# Side-chain swaps in a minibinder for 7,8-dihydroneopterin aldolase

Target, bacterial 7,8-dihydroneopterin aldolase: MARHPDDPEDDLFGDEELDPDEDAEDLEPVVTVEISGLSVFTHHGVEEAERQVGQRLVFDVSFAVGASDATVTDRVEDTVDYADAAQQVLLVAQERSYRTLERLCSVVADRMIEHYGAEAVTVRAAKPEPPMPVSVDEVAVEVHRERA

Starting minibinder, 93 residues: SKGERPFTPDEKEKISRVAAYYLMRLGIYAARERGDDAVADEIEDLQQRLADGKVSPAEGLARILRLFEENNLPFSSPELRDIIMRLAARLAQ

Backbone model:
């Protein structure tokens, strides 16, 4: 065998002394769900003209959920339904108009916390075709929220 | 429903300007993606003329719509095309 134990088995008491279950929860994997490049046509903006015309926004959403049974069970019921999460972003972006991307991103983050129990959420919304004659590739806002 | 009243002249100008710039940005991107730099350059020139006040927002919008049609430039979706066409019709009132 490639390994020789050079210590007594005294350290095995640690297994039996792990009855406090804080260590098990600390060792469980954190699963992060990432939705990248979600393109949606929207009607947000400070000015009415921008809302009337609308524009494409691109969302990048990253949210951390706690222990996921799917890392062990390999069952779809035990994971976040990423298609449903993308649909929730779409619904937030389209069910009403917001004046600022900061507010829109915050509402998306709230939805991830409320629907999936996300512990931390990062939401980025970008205007890849800003309707102005400026030499920029995009205008974007990113918001980070943590569950209290 | 607030969508039924006519646009004021100021609203028409602002909406036409936003729509024109949005389509110019889309058209430049689409033309360059397919390697049609001549079309992209033409749209960039039109965009600059609008920014310089050498064409009105209404004229700029009409010209970019013609460039889309003449060059078969894609709208990003059928929904966007419908929105733009309905706005253009309402702006003409």
């Amino acid at each position: 065998m490639a390994r020789h134990p050079d210590d007594p088995e005294d350290d095995l008491f640690g297994d039996e002394e792990l009855d406090p279950d804080e260590d098990a929860e600390d060792l469980e994997p954190v699963v992060t769900v990432e939705i990248s490049g979600l393109s949606v046509f929207t009607h947000h903006g400070v000015e009415e003209a921008e809302r009337q015309v609308g524009q494409r926004l691109v969302f990048d959403v990253s949210f951390a959920v706690g222990a996921s049974d799917a890392t062990v069970t390999d069952r779809v019921e035990d994971t976040v339904d990423y298609a449903d999460a993308a649909q929730q972003v779409l619904l937030v972006a389209q069910e009403r108009s917001y004046r600022t991307l900061e507010r829109l991103c915050s509402v998306v983050a709230d939805r991830m916390i409320e629907h999936y129990g996300a512990e931390a959420v990062t939401v980025r919304a970008a205007k890849p075709e800003p309707p102005m004659p400026v030499s920029v590739d995009e205008v974007a806002v990113e918001v980070h929220r943590e569950r209290a | 429903s607030k969508g039924e009243r006519p646009f004021t002249p100021d609203e028409k100008e602002k909406i036409s300007r936003v729509a024109a710039y949005y389509l110019m940005r889309l058209g430049i991107y689409a033309a360059r993606e397919r390697g049609d730099d001549a079309v992209a350059d033409e749209i960039e020139d039109l965009q600059q003329r609008l920014a310089d006040g050498k064409v009105s927002p209404a004229e700029g919008l009409a010209r970019i719509l013609r460039l889309f049609e003449e060059n078969n430039l894609p709208f990003s979706s059928p929904e966007l095309r419908d929105i733009i066409m309905r706005l253009a019709a309402r702006l003409a009132q």

The target site combines a helix bearing Ala49, Gln52 and Val53, the strand residues Phe41, Gln55 and Arg56, and a proline-rich loop from Pro128 to Asp137. The starting binder lays helix 1 across all three, with helix 2 beside the loop and helix 4 against target Phe41 and Val53.

Each mutant makes one swap in the binder and is compared with the baseline, the best design so far. All structures and outcomes are computed, so each verdict rests on a modelled interface rather than a laboratory measurement.

## 1. Ala51 to Leu

What does a larger hydrophobic side chain do here on helix 2?

Result: Predicted affinity is about the same, so alanine stays. Both residues rest against target Pro133. Elsewhere, binder Arg25 loses its hydrogen bond to the backbone of target Pro128.

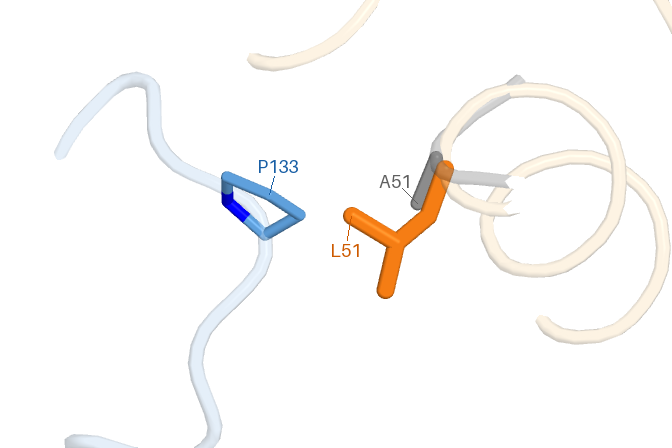
Ala51 to Leu beside target Pro133, with the old side chain gray, the new one orange and the target blue. Here and below, any dashes link polar atoms that lie close in one sampled model; the description keeps to bonds found in a majority of the models.

## 2. Tyr22 to Asp

What happens when a short acid replaces this aromatic residue on helix 1?

Result: Predicted affinity decreases sharply. Tyrosine lies against target Phe41, Gln55 and Glu129 and hydrogen-bonds to the backbone of Arg56, whereas the mutant cannot be placed reliably. Losing the ring and bringing negative charge near target Glu129 may both contribute. Tyrosine stays.

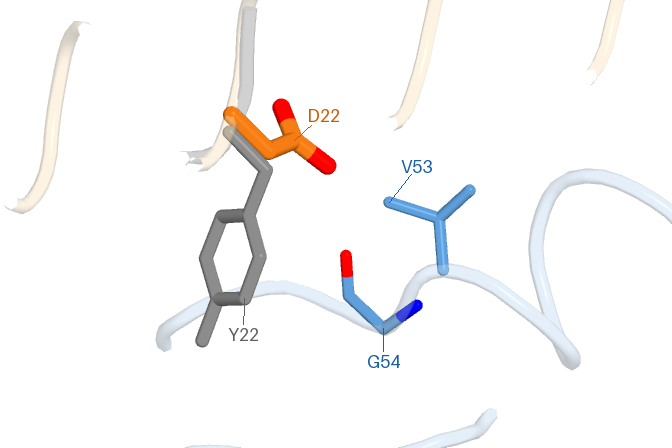
Tyr22 to Asp, with the old binder overlaid on the new pose near target Val53 and Gly54.

## 3. Phe7 to Thr

How does a smaller, polar residue fare in this binder loop?

Result: The swap is predicted to diminish binding and is dropped. Phenylalanine only grazes target Gln52, yet the binding mode becomes uncertain without it. That faint contact does not explain the loss.

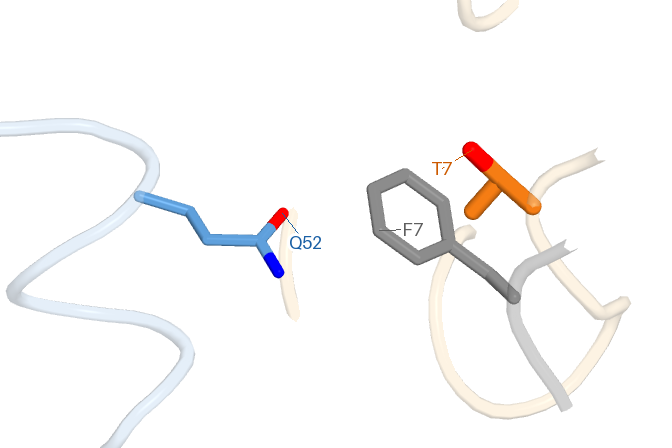
Phe7 to Thr, shown with target Gln52.

## 4. Arg25 to Leu

What follows when this charged helix 1 residue becomes hydrophobic?

Result: Predicted affinity is far lower. Arginine hydrogen-bonds to the target backbone at Pro128, Val136 and Asp137 and leans on Glu129 and Pro130. The mutant has no dependable pose, probably because leucine's side chain cannot hydrogen-bond to the loop. The baseline stands.

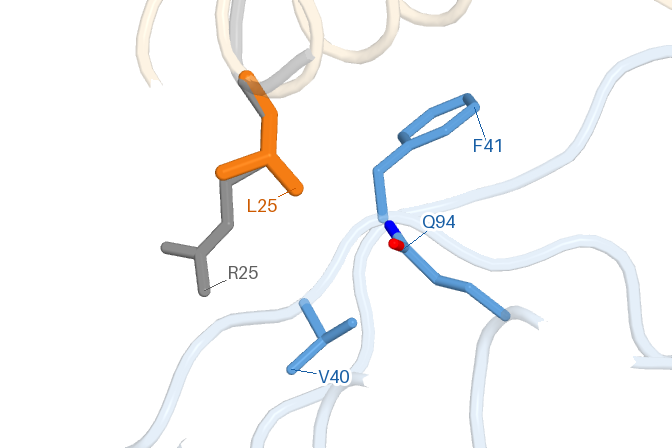
Arg25 to Leu, with the old binder overlaid on the new pose near target Val40, Phe41 and Gln94.

## 5. Ala19 to Lys

How does a long, charged side chain affect this spot on helix 1?

Result: Lysine is predicted to diminish binding greatly. Alanine sits against target Val53, while the mutant's placement is uncertain. This hydrophobic contact likely leaves little room for bulk or charge, and alanine is kept.

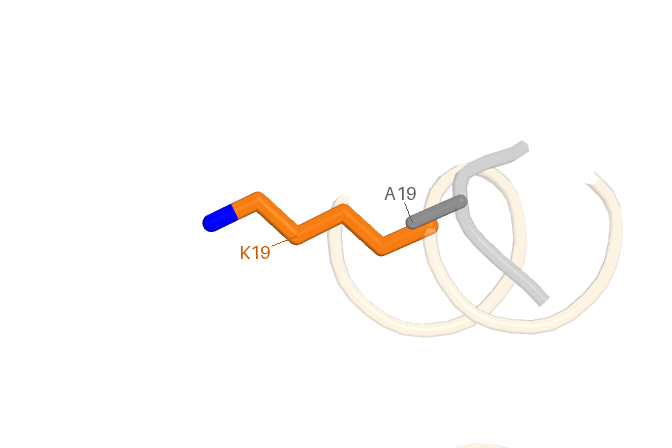
Ala19 to Lys, with the old binder overlaid on the new pose and no target residue near enough to draw.

## 6. Lys14 to Phe

What comes of trading this helix 1 charge for an aromatic ring?

Result: Predicted affinity decreases steeply, so lysine remains. It merely brushes target Ala49, but with phenylalanine the complex has no reliable arrangement. The contacts leave so large an effect unexplained.

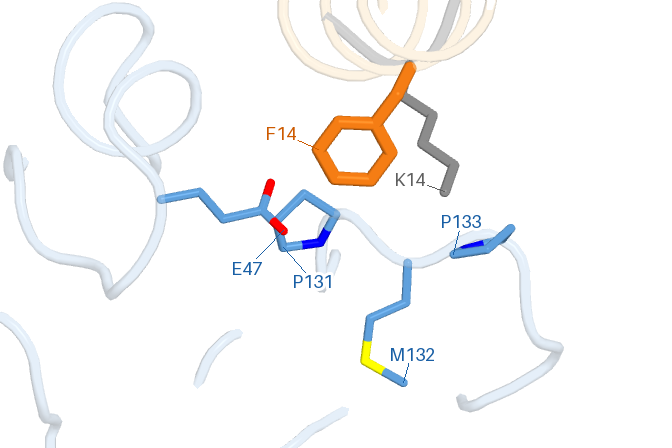
Lys14 to Phe, with the old binder overlaid on the new pose near target Glu47, Pro131, Met132 and Pro133.

## 7. Arg25 to Asn

What follows when this charged helix 1 residue becomes a short amide?

Result: Predicted affinity increases, and this mutant becomes the baseline. Asparagine still touches target Glu129 but exchanges arginine's backbone hydrogen bonds for new ones at Pro130 and Met132. Binder Gln47 also joins in, hydrogen-bonding to the backbone of target Met132 and contacting Pro133 and Val134. A shorter polar residue may let the loop settle against helix 2.

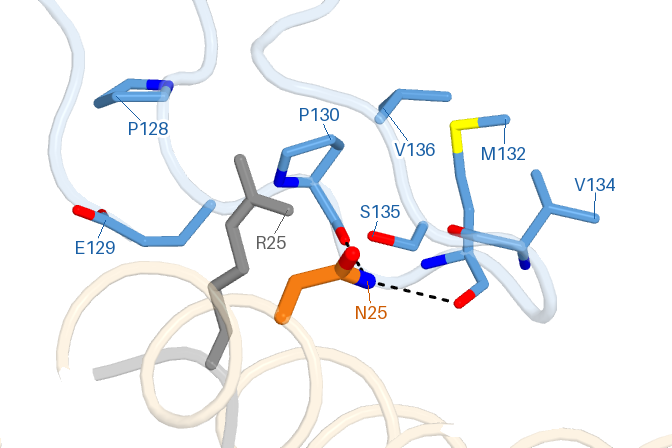
Arg25 to Asn beside the target loop, including Pro128, Glu129, Pro130 and Met132.

## 8. Arg90 to Ser

Does shortening this helix 4 side chain matter?

Result: Predicted binding is essentially unchanged. Arginine only skims target Gln52 and serine makes no lasting contact, suggesting a peripheral position. Arginine is retained.

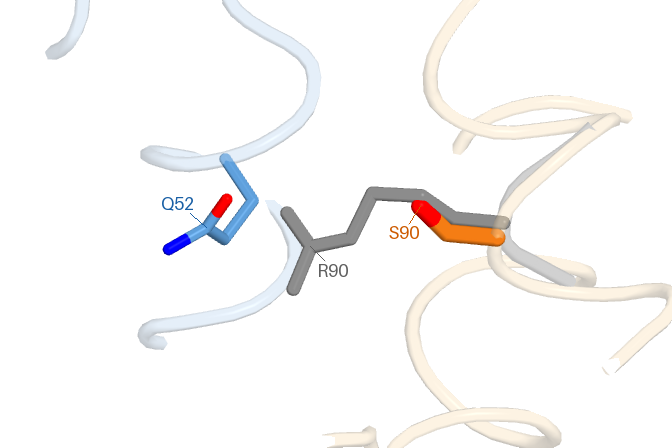
Arg90 to Ser, shown with target Gln52.

## 9. Leu26 to Arg

How does a positive charge fare at this helix 1 position?

Result: Predicted affinity is lower. Both residues press against target Glu129, and arginine adds a salt bridge to it. That pairing may not repay the cost of confining a longer, more polar side chain. Leucine stays.

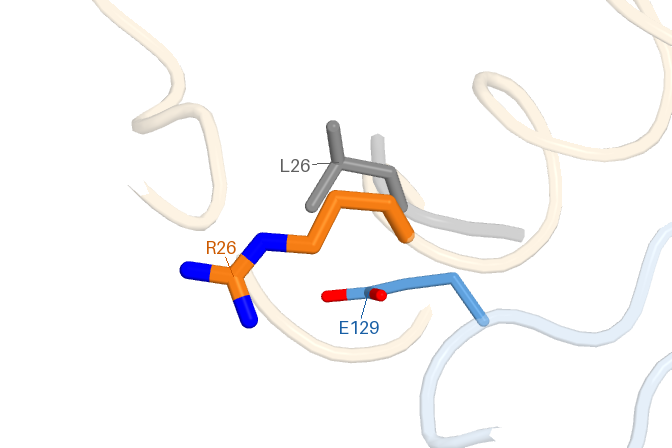
Leu26 to Arg beside target Glu129.

## 10. Glu79 to Tyr

What does an aromatic ring do in place of this helix 4 acid?

Result: Predicted affinity holds roughly steady, and the swap is set aside. Glutamate touches target Phe41 in the baseline, while tyrosine finds no consistent partner, so that contact seems to matter little.

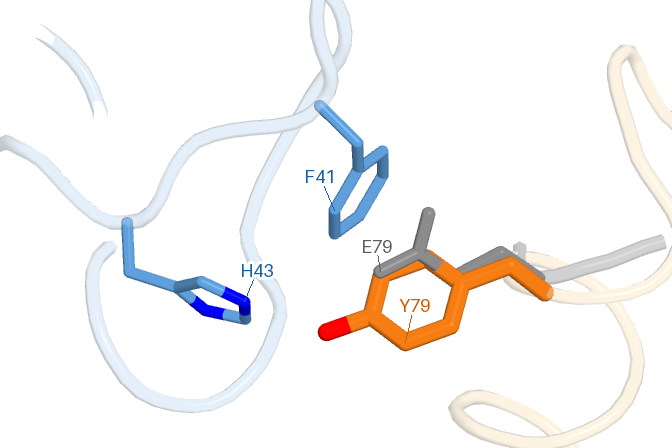
Glu79 to Tyr, shown with target Phe41 and His43.

## 11. Ile83 to His

What happens when a polar ring replaces this hydrophobic residue on helix 4?

Result: The swap is predicted to boost binding and is carried forward. Isoleucine contacts target Phe41 and Val53. Histidine stays against Phe41 and hydrogen-bonds to the Val53 backbone, which plausibly anchors the helix more precisely.

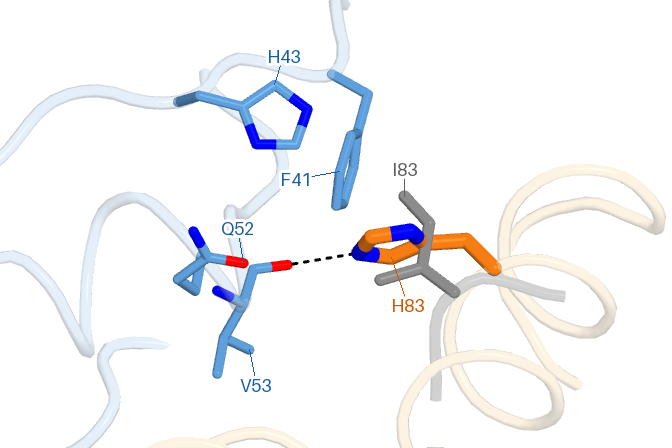
Ile83 to His among target Phe41, His43, Gln52 and Val53.

## 12. His83 to Met

How does a flexible, nonpolar side chain compare at the same position?

Result: Predicted affinity decreases, so histidine remains. Methionine preserves the contact with target Phe41 but lacks the bond to the Val53 backbone, supporting the idea that packing alone is worth less here.

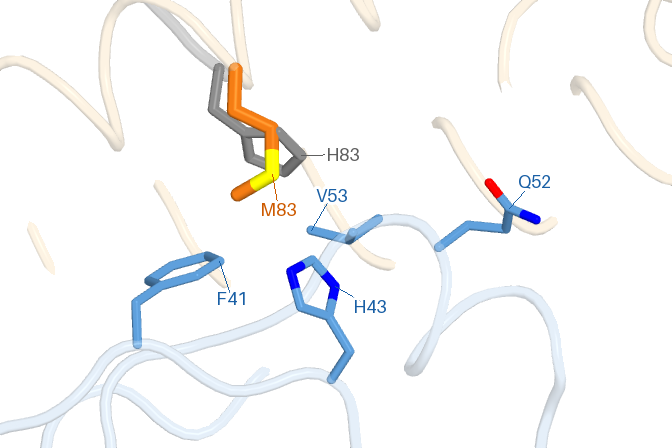
His83 to Met among target Phe41, His43, Gln52 and Val53.

## 13. Leu87 to Trp

What is the effect of a bulky ring at this helix 4 position?

Result: Predicted affinity hardly moves. Tryptophan keeps leucine's contact with target Val53, and both touches Gln52 and hydrogen-bonds to its backbone. Binder His83 gains packing against target Val53, but binder Ile15 loses its contact with target Gln52. These changes may cancel, and leucine is kept.

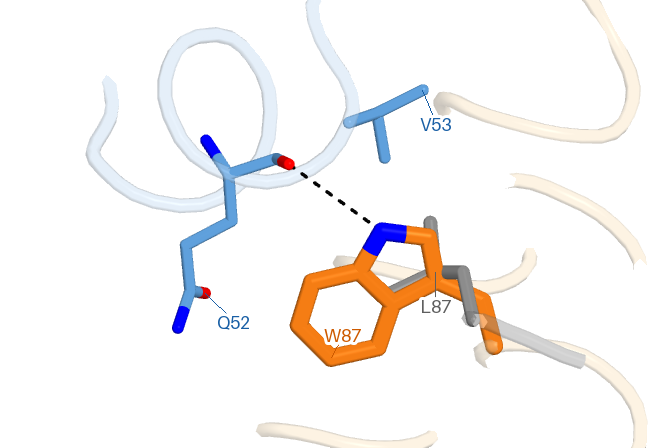
Leu87 to Trp beside target Gln52 and Val53.

## 14. Leu26 to His

How does a small polar ring fare here on helix 1?

Result: Histidine is predicted to diminish binding and is not adopted. It meets target Glu129 as leucine does and adds a hydrogen bond to it. Stripping water from the polar groups may cost more than the bond returns.

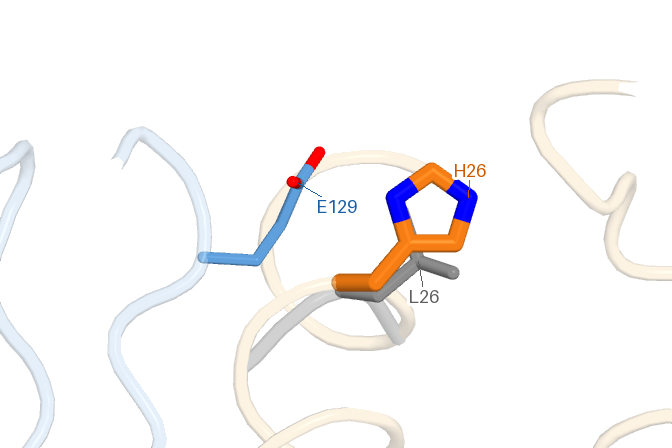
Leu26 to His beside target Glu129.

## 15. Leu26 to Tyr

What about a larger aromatic ring in the same place?

Result: Predicted affinity is lower than the baseline's, so leucine stays. Tyrosine also rests on target Glu129, so the contacts offer no clear cause. Together with arginine and histidine, it suggests a preference for a compact aliphatic side chain.

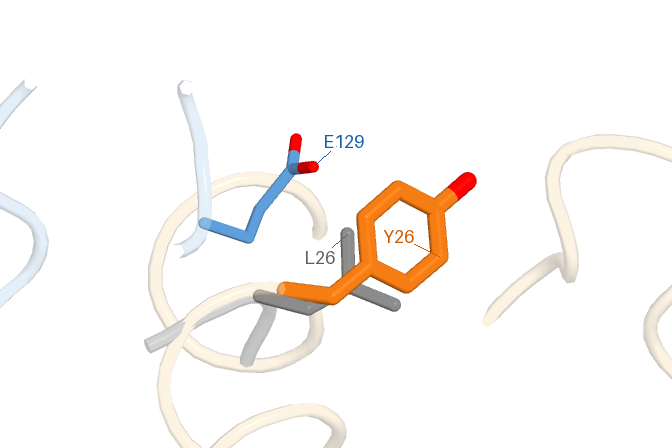
Leu26 to Tyr beside target Glu129.

## 16. Ile15 to Ser

What changes when this branched helix 1 residue becomes small and polar?

Result: Predicted affinity decreases. Isoleucine fits against target Ala49 and Gln52, whereas serine makes only glancing contact with them and Val53. Serine is probably too small to cover this surface, and isoleucine is retained.

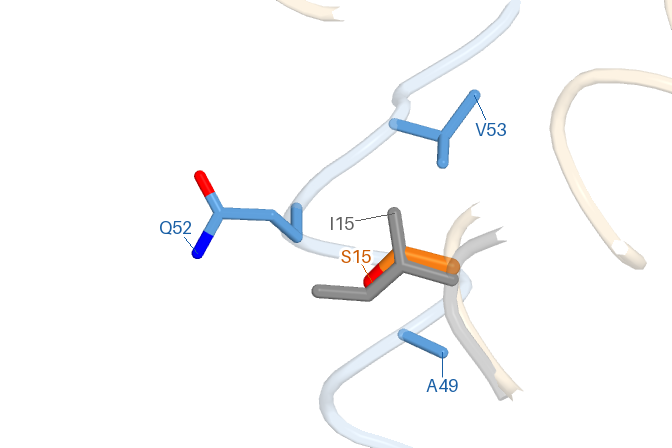
Ile15 to Ser, shown with target Ala49, Gln52 and Val53.

## 17. Tyr29 to Arg

What does a positive charge do farther along helix 1?

Result: Predicted affinity is higher, and arginine joins the baseline. Tyrosine has no persistent target contact, while arginine lies against target Glu129 and forms a salt bridge with it. Binder Glu44 now touches target Ser135, and binder Gln47 hydrogen-bonds to the backbone of target Val134. These gains apparently outweigh repulsion from nearby target Arg56.

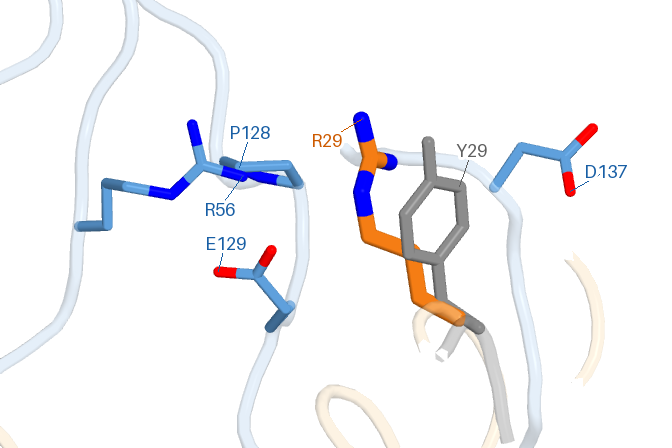
Tyr29 to Arg among target Arg56, Pro128, Glu129 and Asp137.

## What does this target want from a binder?

The best design carries Arg25 to Asn, Ile83 to His and Tyr29 to Arg. Its predicted affinity is far higher than the starting binder's, and its interface is modelled with confidence.

Final sequence: SKGERPFTPDEKEKISRVAAYYLMNLGIRAARERGDDAVADEIEDLQQRLADGKVSPAEGLARILRLFEENNLPFSSPELRDHIMRLAARLAQ

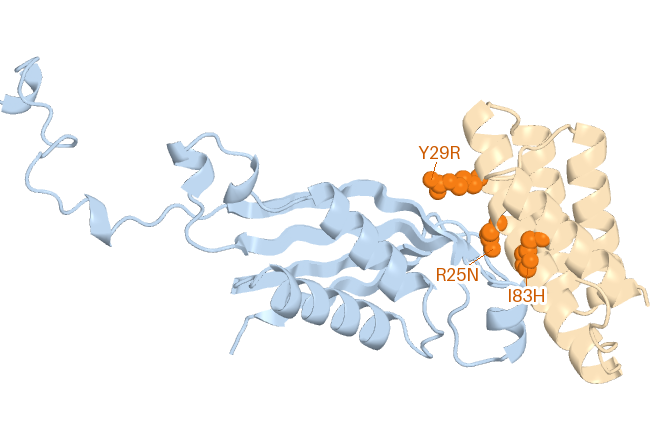
The final complex, with the target pale blue, the binder pale orange and the swapped side chains Asn25, Arg29 and His83 as orange spheres.

The predictions favor a largely hydrophobic face on binder helix 1: a substantial nonpolar residue at 15, a small one at 19 against target Val53, and tyrosine at 22 spanning target Phe41, Gln55 and Glu129. Binder Val18, Tyr21 and Leu80 add further packing, though no mutant tests them.

Around this face, they favor polar side chains that reach the target's backbone. Binder Asn25, accompanied by Gln47, engages the proline-rich loop, while binder His83 pairs packing against target Phe41 with a hydrogen bond to Val53. Target Glu129 is best met by leucine at binder position 26 and arginine at 29.

The predictions argue against aspartate at binder position 22, lysine at 19, leucine at 25, serine at 15, and charged or aromatic residues at 26. They also favor keeping binder Phe7 and Lys14 despite their faint contacts, while positions 51, 79, 87 and 90 tolerate the swaps tried. An added hydrogen bond or salt bridge does not by itself raise predicted affinity, since its value depends on where the side chain sits.